User: The target is the homing endonuclease LAGLIDADG domain-containing protein from Methanopyrus kandleri.

Target sequence: MVSLDYIAGFFDGEGSVVVRFVRDGRYRAGYRVSTKVVFVQKERDVLEEIHETLGMGHLYRRGSDGVWYLEIYRREDLREFVELIGNRTMVKRDALERLATVLELLEGGVHGSRDGLERIREVWEG

Starting nanobody, numbered sequentially along the chain: QVQLQESGGGLVQAGGSLRLSCAASGSIFSIHFMGWYRQAPGKQRELVAHSLRSGITRYADSVKGRFTISRDNAKNTVYLQMNSLKPEDTAVYYCNALITDLGGEVENYWGQGTQVTVSS

In silico complex, binder last:
């Protein structure tokens, strides 16, 4: 088990917030919005401790580079992650704040419209 | 179907304060986003501040600590309290909202704008 302050510091150095607009004809606006938080590390043990502490995400080793990944992608988990970690970060604080805004807009279901999708893109990309 | 009405602009000396208001009316089911943009002559429109339904707010770096956005959900109204105004804050300020109307359509709405002029 590791502290939330440790996880936030680790995320500032080794973490990423990923928001992608993926073409998908099933959606009326032509895109779906993919959101995730990623921790990357050569060593498994620290990511395993973070994973056990948070109780969220998928821990795996990528075959192409042999590097370990902890990916958090469920929207409920992402909202909790931002609540737990967001105020404890410094480097990634702005990205986590933008993620929180994206997540709320997605919760409102606005991404099924062109104007809603445009708003999400603007909030994420600036 | 939905209208945004801004008010509160005007002429003020540097260091002064103004409070902008924007009321949304019409066939509104839900307001997801309300915010303020500004555009000075010859410049691109820029975000000043926004507020989500939950109360999440964000500010442009140029206005942090000086401007405060607030929202009265019962009145479908957003406010921008602008303190310590500088000549570079001079612009037309536009209210913007992302709204689901009663027909279920999600669209952006814009006000006509209100002029803010800060004299040195």
């Amino acid at each position: 088990m590791v502290s939330l302050d440790y996880i936030a510091g680790f995320f500032d150095g080794e973490g990423s917030v990923v928001v992608r607009f993926v073409r998908d004809g099933r959606y009326r606006a032509g895109y779906r919005v993919s959101t995730k938080v990623v921790f990357v590390q050569k060593e498994r043990d620290v990511l395993e401790e973070i994973h056990e502490t948070l109780g969220m995400g998928h821990l795996y080793r990528r075959g192409s580079d042999g590097v370990w990944y902890l990916e958090i992608y469920r929207r409920e988990d992402l909202r909790e992650f931002v609540e737990l970690i967001g105020n404890r970060t410094m480097v990634k604080r702005d990205a986590l704040e933008r993620l929180a805004t994206v997540l709320e807009l997605l919760e409102g279901g606005v991404h099924g419209s062109r104007d809603g999708l445009e708003r999400i893109r603007e909030v994420w990309e600036g | 179907q939905v209208q945004l009405q801004e008010s509160g602009g005007g002429l003020v000396q540097a260091g002064g304060s103004l409070r902008l208001s924007c009321a949304a009316s019409g066939s509104i089911f839900s307001i997801h986003f309300m915010g303020w943009y500004r555009q000075a002559p010859g410049k691109q429109r820029e975000l000043v501040a926004h507020s989500l339904r939950s109360g999440i707010t964000r500010y442009a770096d140029s206005v942090k600590g000086r401007f405060t956005i607030s929202r009265d959900n019962a009145k479908n109204t957003v406010y921008l309290q602008m303190n310590s105004l500088k000549p570079e804050d001079t612009a037309v300020y536009y209210c913007n909202a992302l709204i689901t109307d009663l027909g279920g359509e999600v669209e952006n709405y814009w006000g006509q704008g209100t002029q803010v002029t800060v004299s040195s």

All structures and binding outcomes here are computed rather than measured.

The first step is F33V, in CDR1. What happens?

Advisor: This replacement is predicted to boost binding, and the variant becomes the parent sequence. Phe33 rests against the target's Arg119, while the smaller valine only grazes Arg119 and Leu105. The binder also loses a hydrogen bond from its Tyr37 to Arg119 and a salt bridge from its Arg58 to target Glu97, so the contacts do not explain the gain.

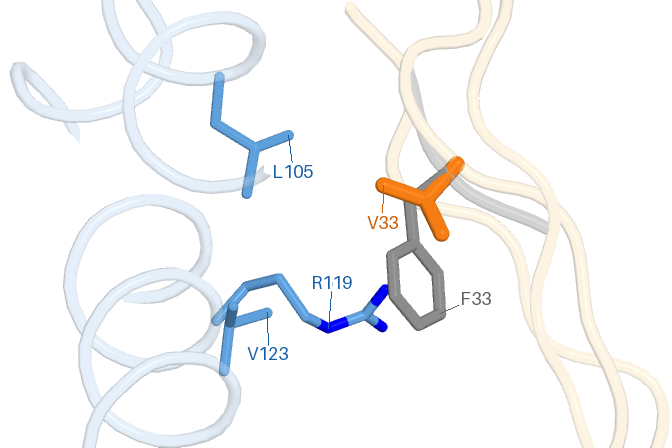
F33V near Leu105, Arg119 and Val123, with the old side chain gray, the new one orange and target residues blue. Only one of the repeated predictions is pictured each time, with dashes for its possible hydrogen bonds; the discussion ignores those that don't recur across predictions.

User: What about L52A, in CDR2?

Advisor: The variant is predicted to bind worse and is dropped. Leu52 lies against Thr101 and Glu104 on a target helix, and alanine hardly reaches either. Its lone methyl group probably leaves that surface poorly covered.

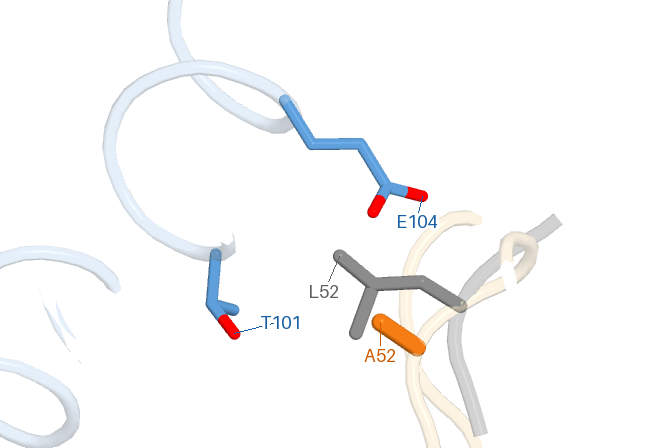
L52A beside target residues Thr101 and Glu104.

User: And R58N in CDR2, together with N108D in CDR3?

Advisor: The pair is far inferior by the score, so the parent sequence stays. Binder Arg58 forms a salt bridge with target Asp94 and leans on Arg98. Binder Asn108 touches target Asp115, hydrogen-bonds to it through the backbone, and also bonds to Arg119. The variant has no reliable modelled position on the target, and this step cannot separate the two replacements.

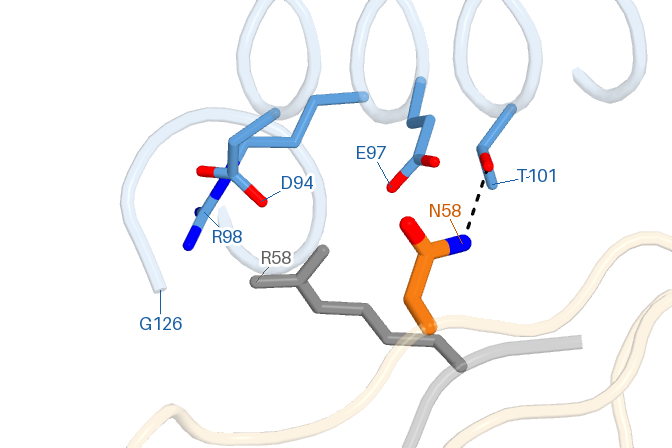
R58N with target residues Asp94, Glu97, Arg98, Thr101 and Gly126.

User: How does R53H, in CDR2, fare?

Advisor: Predicted binding is about the same, and Arg53 stays. Both residues hydrogen-bond to target Glu104 through the backbone, which may be why exchanging these side chains matters little.

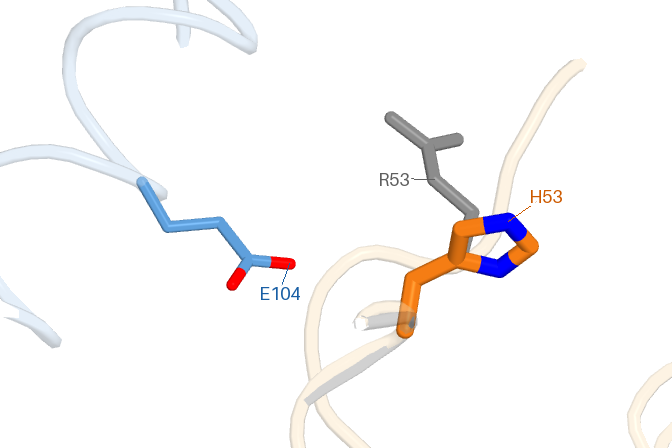
R53H beside target Glu104.

User: What does N108Y do?

Advisor: It is predicted to diminish binding greatly and is discarded. Asparagine fits against target Asp115 and Arg119, bonding to both, whereas the tyrosine variant cannot be placed with confidence. A bulky ring may not suit this close polar arrangement.

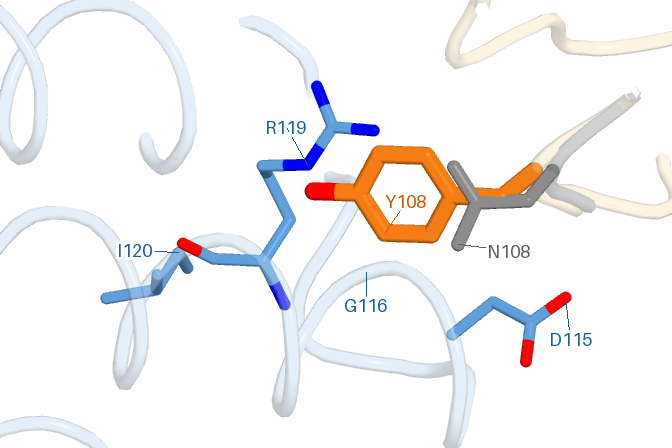
N108Y laid onto the parent's pose, with target Asp115, Gly116, Arg119 and Ile120.

User: And N96Y, in CDR3?

Advisor: By the score it is far inferior, so Asn96 remains. That asparagine gives target Arg119 another hydrogen-bond partner. No dependable complex emerges with tyrosine, whose hydroxyl plausibly sits too far out to stand in for the short amide.

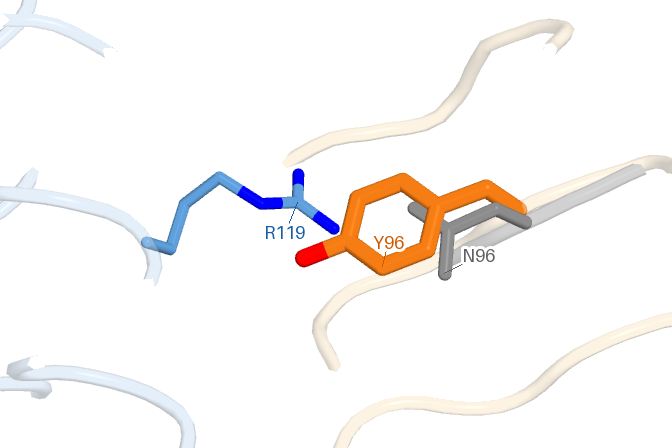
N96Y overlaid on the parent's pose beside target Arg119.

User: What follows from V106N, also in CDR3?

Advisor: The nanobody is predicted to bind worse, and valine is kept. Val106 sits against target Val110 and makes a backbone hydrogen bond to Ser113. Asparagine retains both contacts, touches Ser113 more closely, and adds hydrogen bonds to Ser113 and the backbone of Val110. The contacts alone do not explain the decline; perhaps the new bonds fail to repay the cost of removing water from an amide.

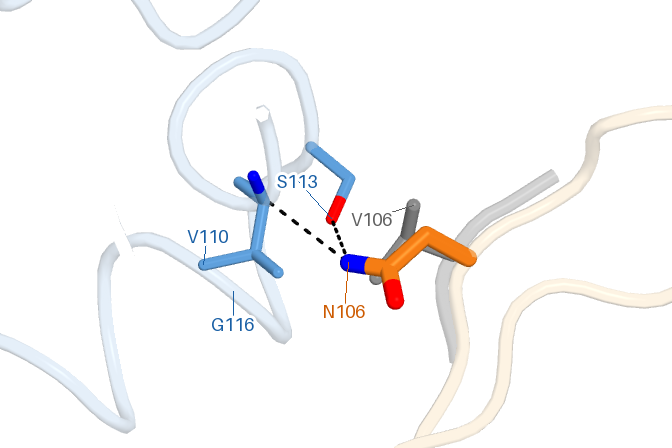
V106N with target residues Val110, Ser113 and Gly116.

User: How about H32L, in CDR1?

Advisor: This is predicted to diminish binding sharply, and it is not adopted. His32 covers target Gly108 and Val110, but leucine keeps only Val110. A flat ring may lie against the backbone exposed at a glycine better than a branched side chain can.

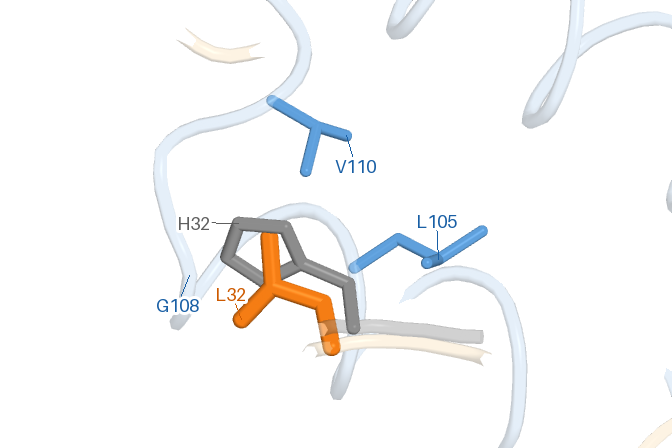
H32L near target residues Leu105, Gly108 and Val110.

User: What does R53N give?

Advisor: It is roughly level by the score, leaving the parent sequence as it is. Like arginine and histidine, asparagine makes the backbone hydrogen bond to target Glu104. The positive charge at this position appears dispensable.

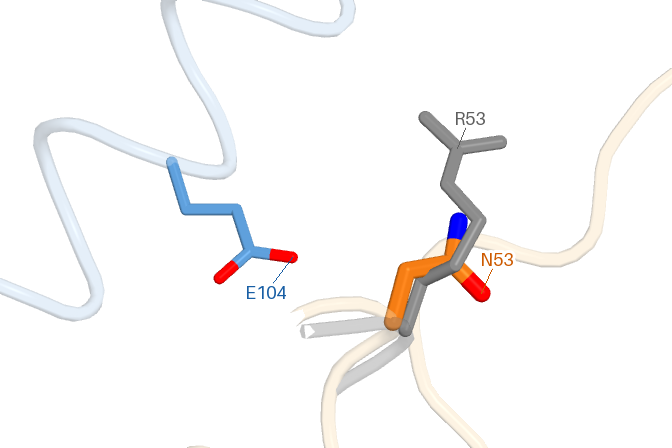
R53N next to target Glu104.

User: And R58N on its own?

Advisor: The variant is predicted to bind far worse and is set aside. Its placement is uncertain, but a short, neutral asparagine cannot reproduce arginine's salt bridge to target Asp94. That bridge and the packing against target Arg98 seem to outweigh any repulsion between the two arginines.

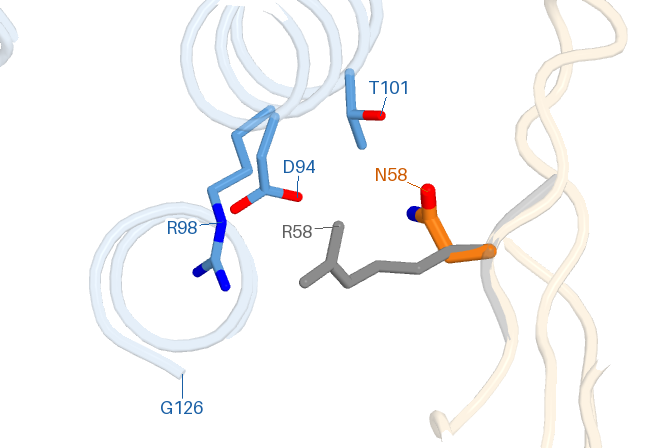
R58N laid onto the parent's pose, with target Asp94, Arg98, Thr101 and Gly126.

User: What about L98G with N108D, both in CDR3?

Advisor: Together they are far inferior by the score, and neither is kept. Binder Leu98 nestles among target Val110, Asp115, Gly116 and Arg119, sharing two of those partners with binder Asn108. The variant yields no trustworthy pose. Glycine would probably leave a hollow, but its effect is not isolated here.

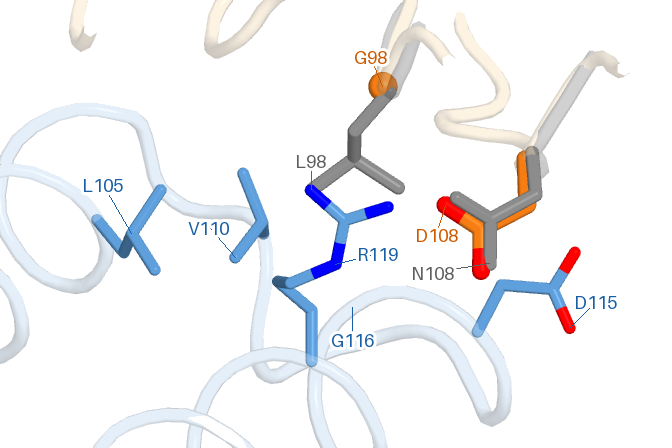
L98G and N108D overlaid on the parent's pose, with target Leu105, Val110, Asp115, Gly116 and Arg119.

User: What does N108D do alone?

Advisor: It is predicted to diminish binding greatly, so Asn108 stays. Aspartate keeps the backbone hydrogen bond to target Asp115 and turns the Arg119 contact into a salt bridge, but no longer nestles against Asp115. Elsewhere, binder Tyr37 loses its packing with target Glu122, binder Arg53 its backbone bond to target Glu104, and binder Glu105 its salt bridge to target Arg28. Repulsion from Asp115 may shift the interface. Taken with the tyrosine result, this suggests the position needs to be both compact and neutral.

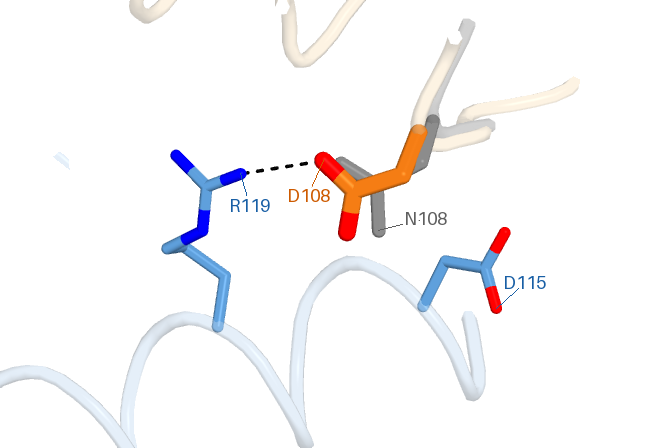
N108D with target residues Asp115 and Arg119.

User: How do N96E and E107H, in CDR3, fare together?

Advisor: This variant is predicted to bind much worse and is dropped. In the parent sequence, Asn96 bonds to target Arg119, while Glu107 only brushes target Asp115. Glutamate might seem a natural partner for Arg119, yet no convincing complex is found. The earlier N96Y result casts suspicion on position 96, though either replacement could contribute.

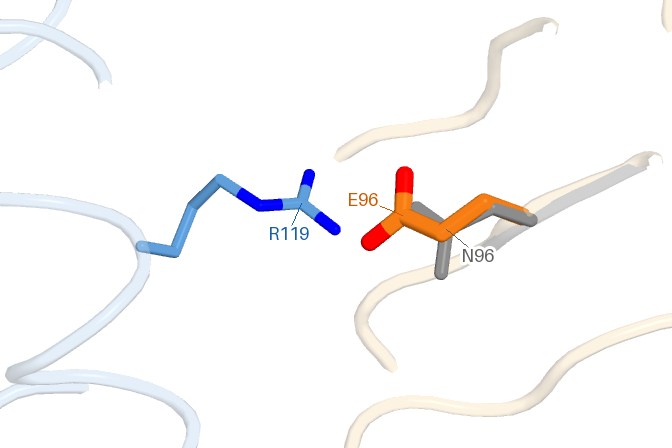
N96E laid onto the parent's pose near target Arg119.

User: And M34W, in CDR1, combined with N108D?

Advisor: The combination is far inferior by the score and is not carried forward. Binder Met34 has no consistent target contact, whereas Asn108 engages target Asp115 and Arg119. The new contacts cannot be reliably modelled. Since N108D causes a large decline by itself, this says little about tryptophan beyond its failure to compensate.

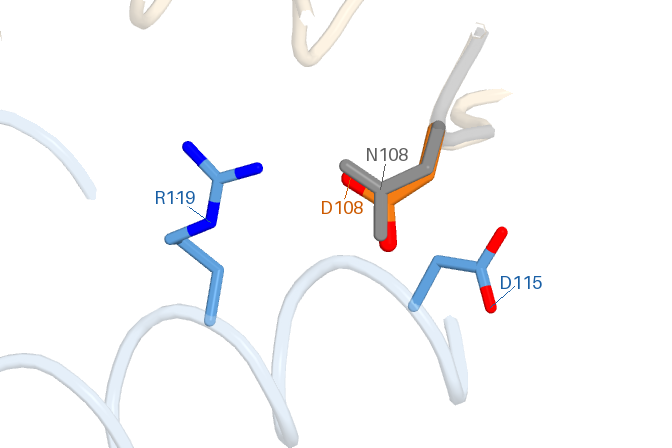
N108D overlaid on the parent's pose, with target Asp115 and Arg119.

User: What happens with R53P?

Advisor: Proline is superior by the score and joins Val33 in the parent sequence. Arginine's backbone hydrogen bond to target Glu104 gives way to a faint touch, so the contacts do not account for the gain. Proline has no backbone NH to donate, but its ring may hold CDR2 in a favorable shape, something histidine and asparagine would not do.

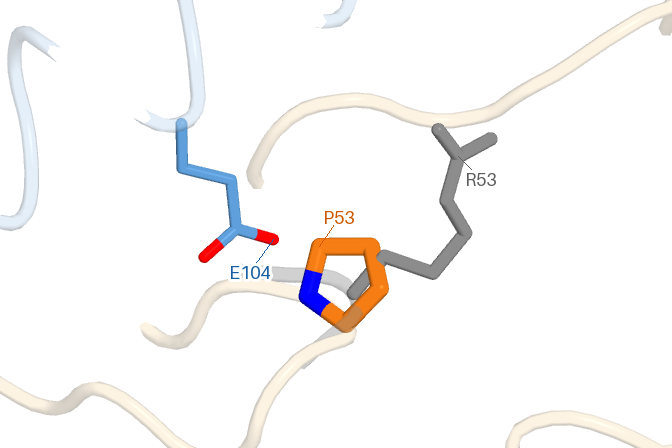
R53P beside target Glu104.

User: What about H32V with P53R?

Advisor: The pair is predicted to bind far worse, so His32 and Pro53 remain. Like leucine before it, Val32 keeps target Val110 and loses Gly108. The restored Arg53 only skims target Glu104, as proline does. Undoing the proline gain presumably costs something, while the size of the drop and the H32L result suggest that losing histidine matters too.

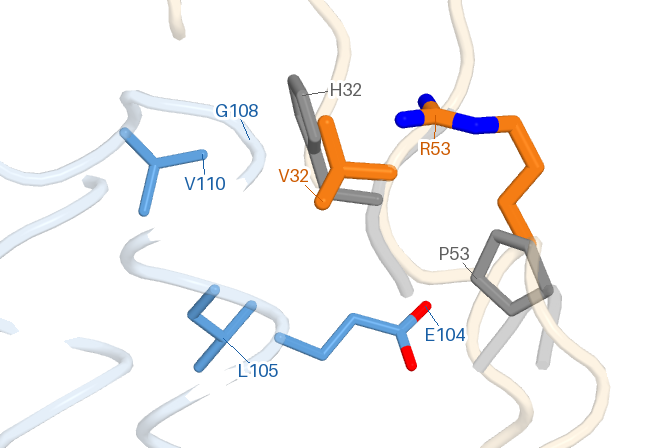
H32V and P53R with target residues Glu104, Leu105, Gly108 and Val110.

User: And I56L in CDR2, with E107K in CDR3?

Advisor: These are predicted to boost binding, and both enter the parent sequence. Leu56 rests on target Ala100 as isoleucine does, and Lys107, like glutamate, scarcely meets target Asp115. Binder Leu52 gains contact with target Leu105. CDR2 may settle more snugly, or lysine may be more welcome near an aspartate, but neither replacement can be credited alone.

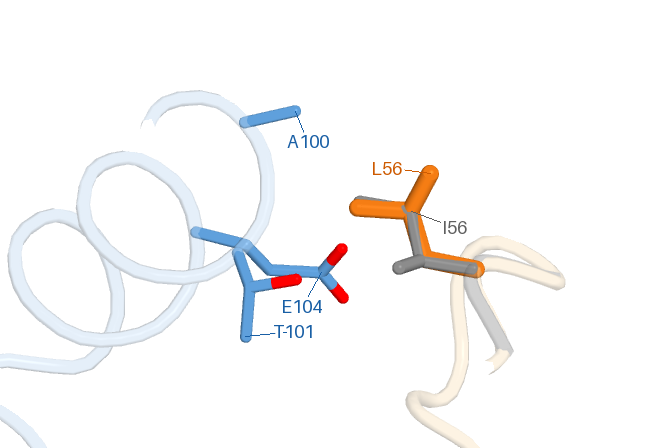
I56L near target residues Ala100, Thr101 and Glu104.

User: What does L52T do?

Advisor: Predicted binding is essentially unchanged, and Leu52 stays. Leucine spans target Thr101, Glu104 and Leu105. Threonine keeps only Glu104 but adds a hydrogen bond to it, while binder Val33 closes onto Leu105. These gains may offset the lost packing, whereas alanine has no hydroxyl to offer in exchange.

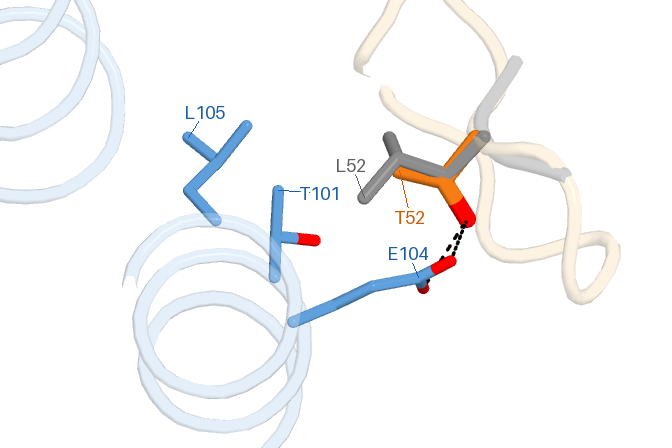
L52T with target residues Thr101, Glu104 and Leu105.

User: Which design is best overall, and what does this target want from a binder?

Advisor: The best carries F33V, R53P, I56L and E107K. It is predicted to bind far better than the starting nanobody, and its interface is modelled with confidence.

Final sequence: QVQLQESGGGLVQAGGSLRLSCAASGSIFSIHVMGWYRQAPGKQRELVAHSLPSGLTRYADSVKGRFTISRDNAKNTVYLQMNSLKPEDTAVYYCNALITDLGGEVKNYWGQGTQVTVSS

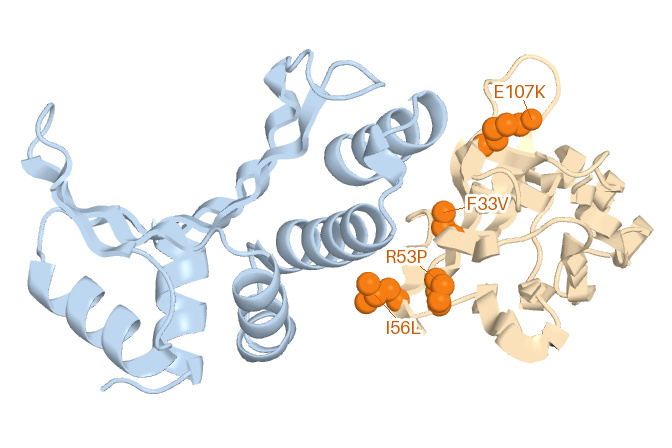
The whole final complex, with the target pale blue, the binder pale orange and side chains that differ from the start as orange spheres.

The predictions favor compact, neutral hydrogen-bond partners around the target's Asp115 and Arg119, supplied by the binder's Asn96 and Asn108, with Leu98 filling the space alongside. They also favor a long, positive side chain at binder position 58 to reach target Asp94, and histidine at 32 to cover target Gly108 and Val110. The binder's framework Tyr37 bonds to target Glu122, though no replacement tests it.

Elsewhere on the binder, the predictions prefer valine at 33 and 106, proline at 53, and Leu56 and Lys107 as a pair. Position 52 accepts either leucine's broad packing or threonine's hydrogen bond to target Glu104.

They disfavor tyrosine at 96 or 108, aspartate at 108, asparagine at 58 or 106, leucine at 32 and alanine at 52. An added hydrogen bond or salt bridge does not by itself improve predicted binding; size, shape and neighboring charges appear to matter as well.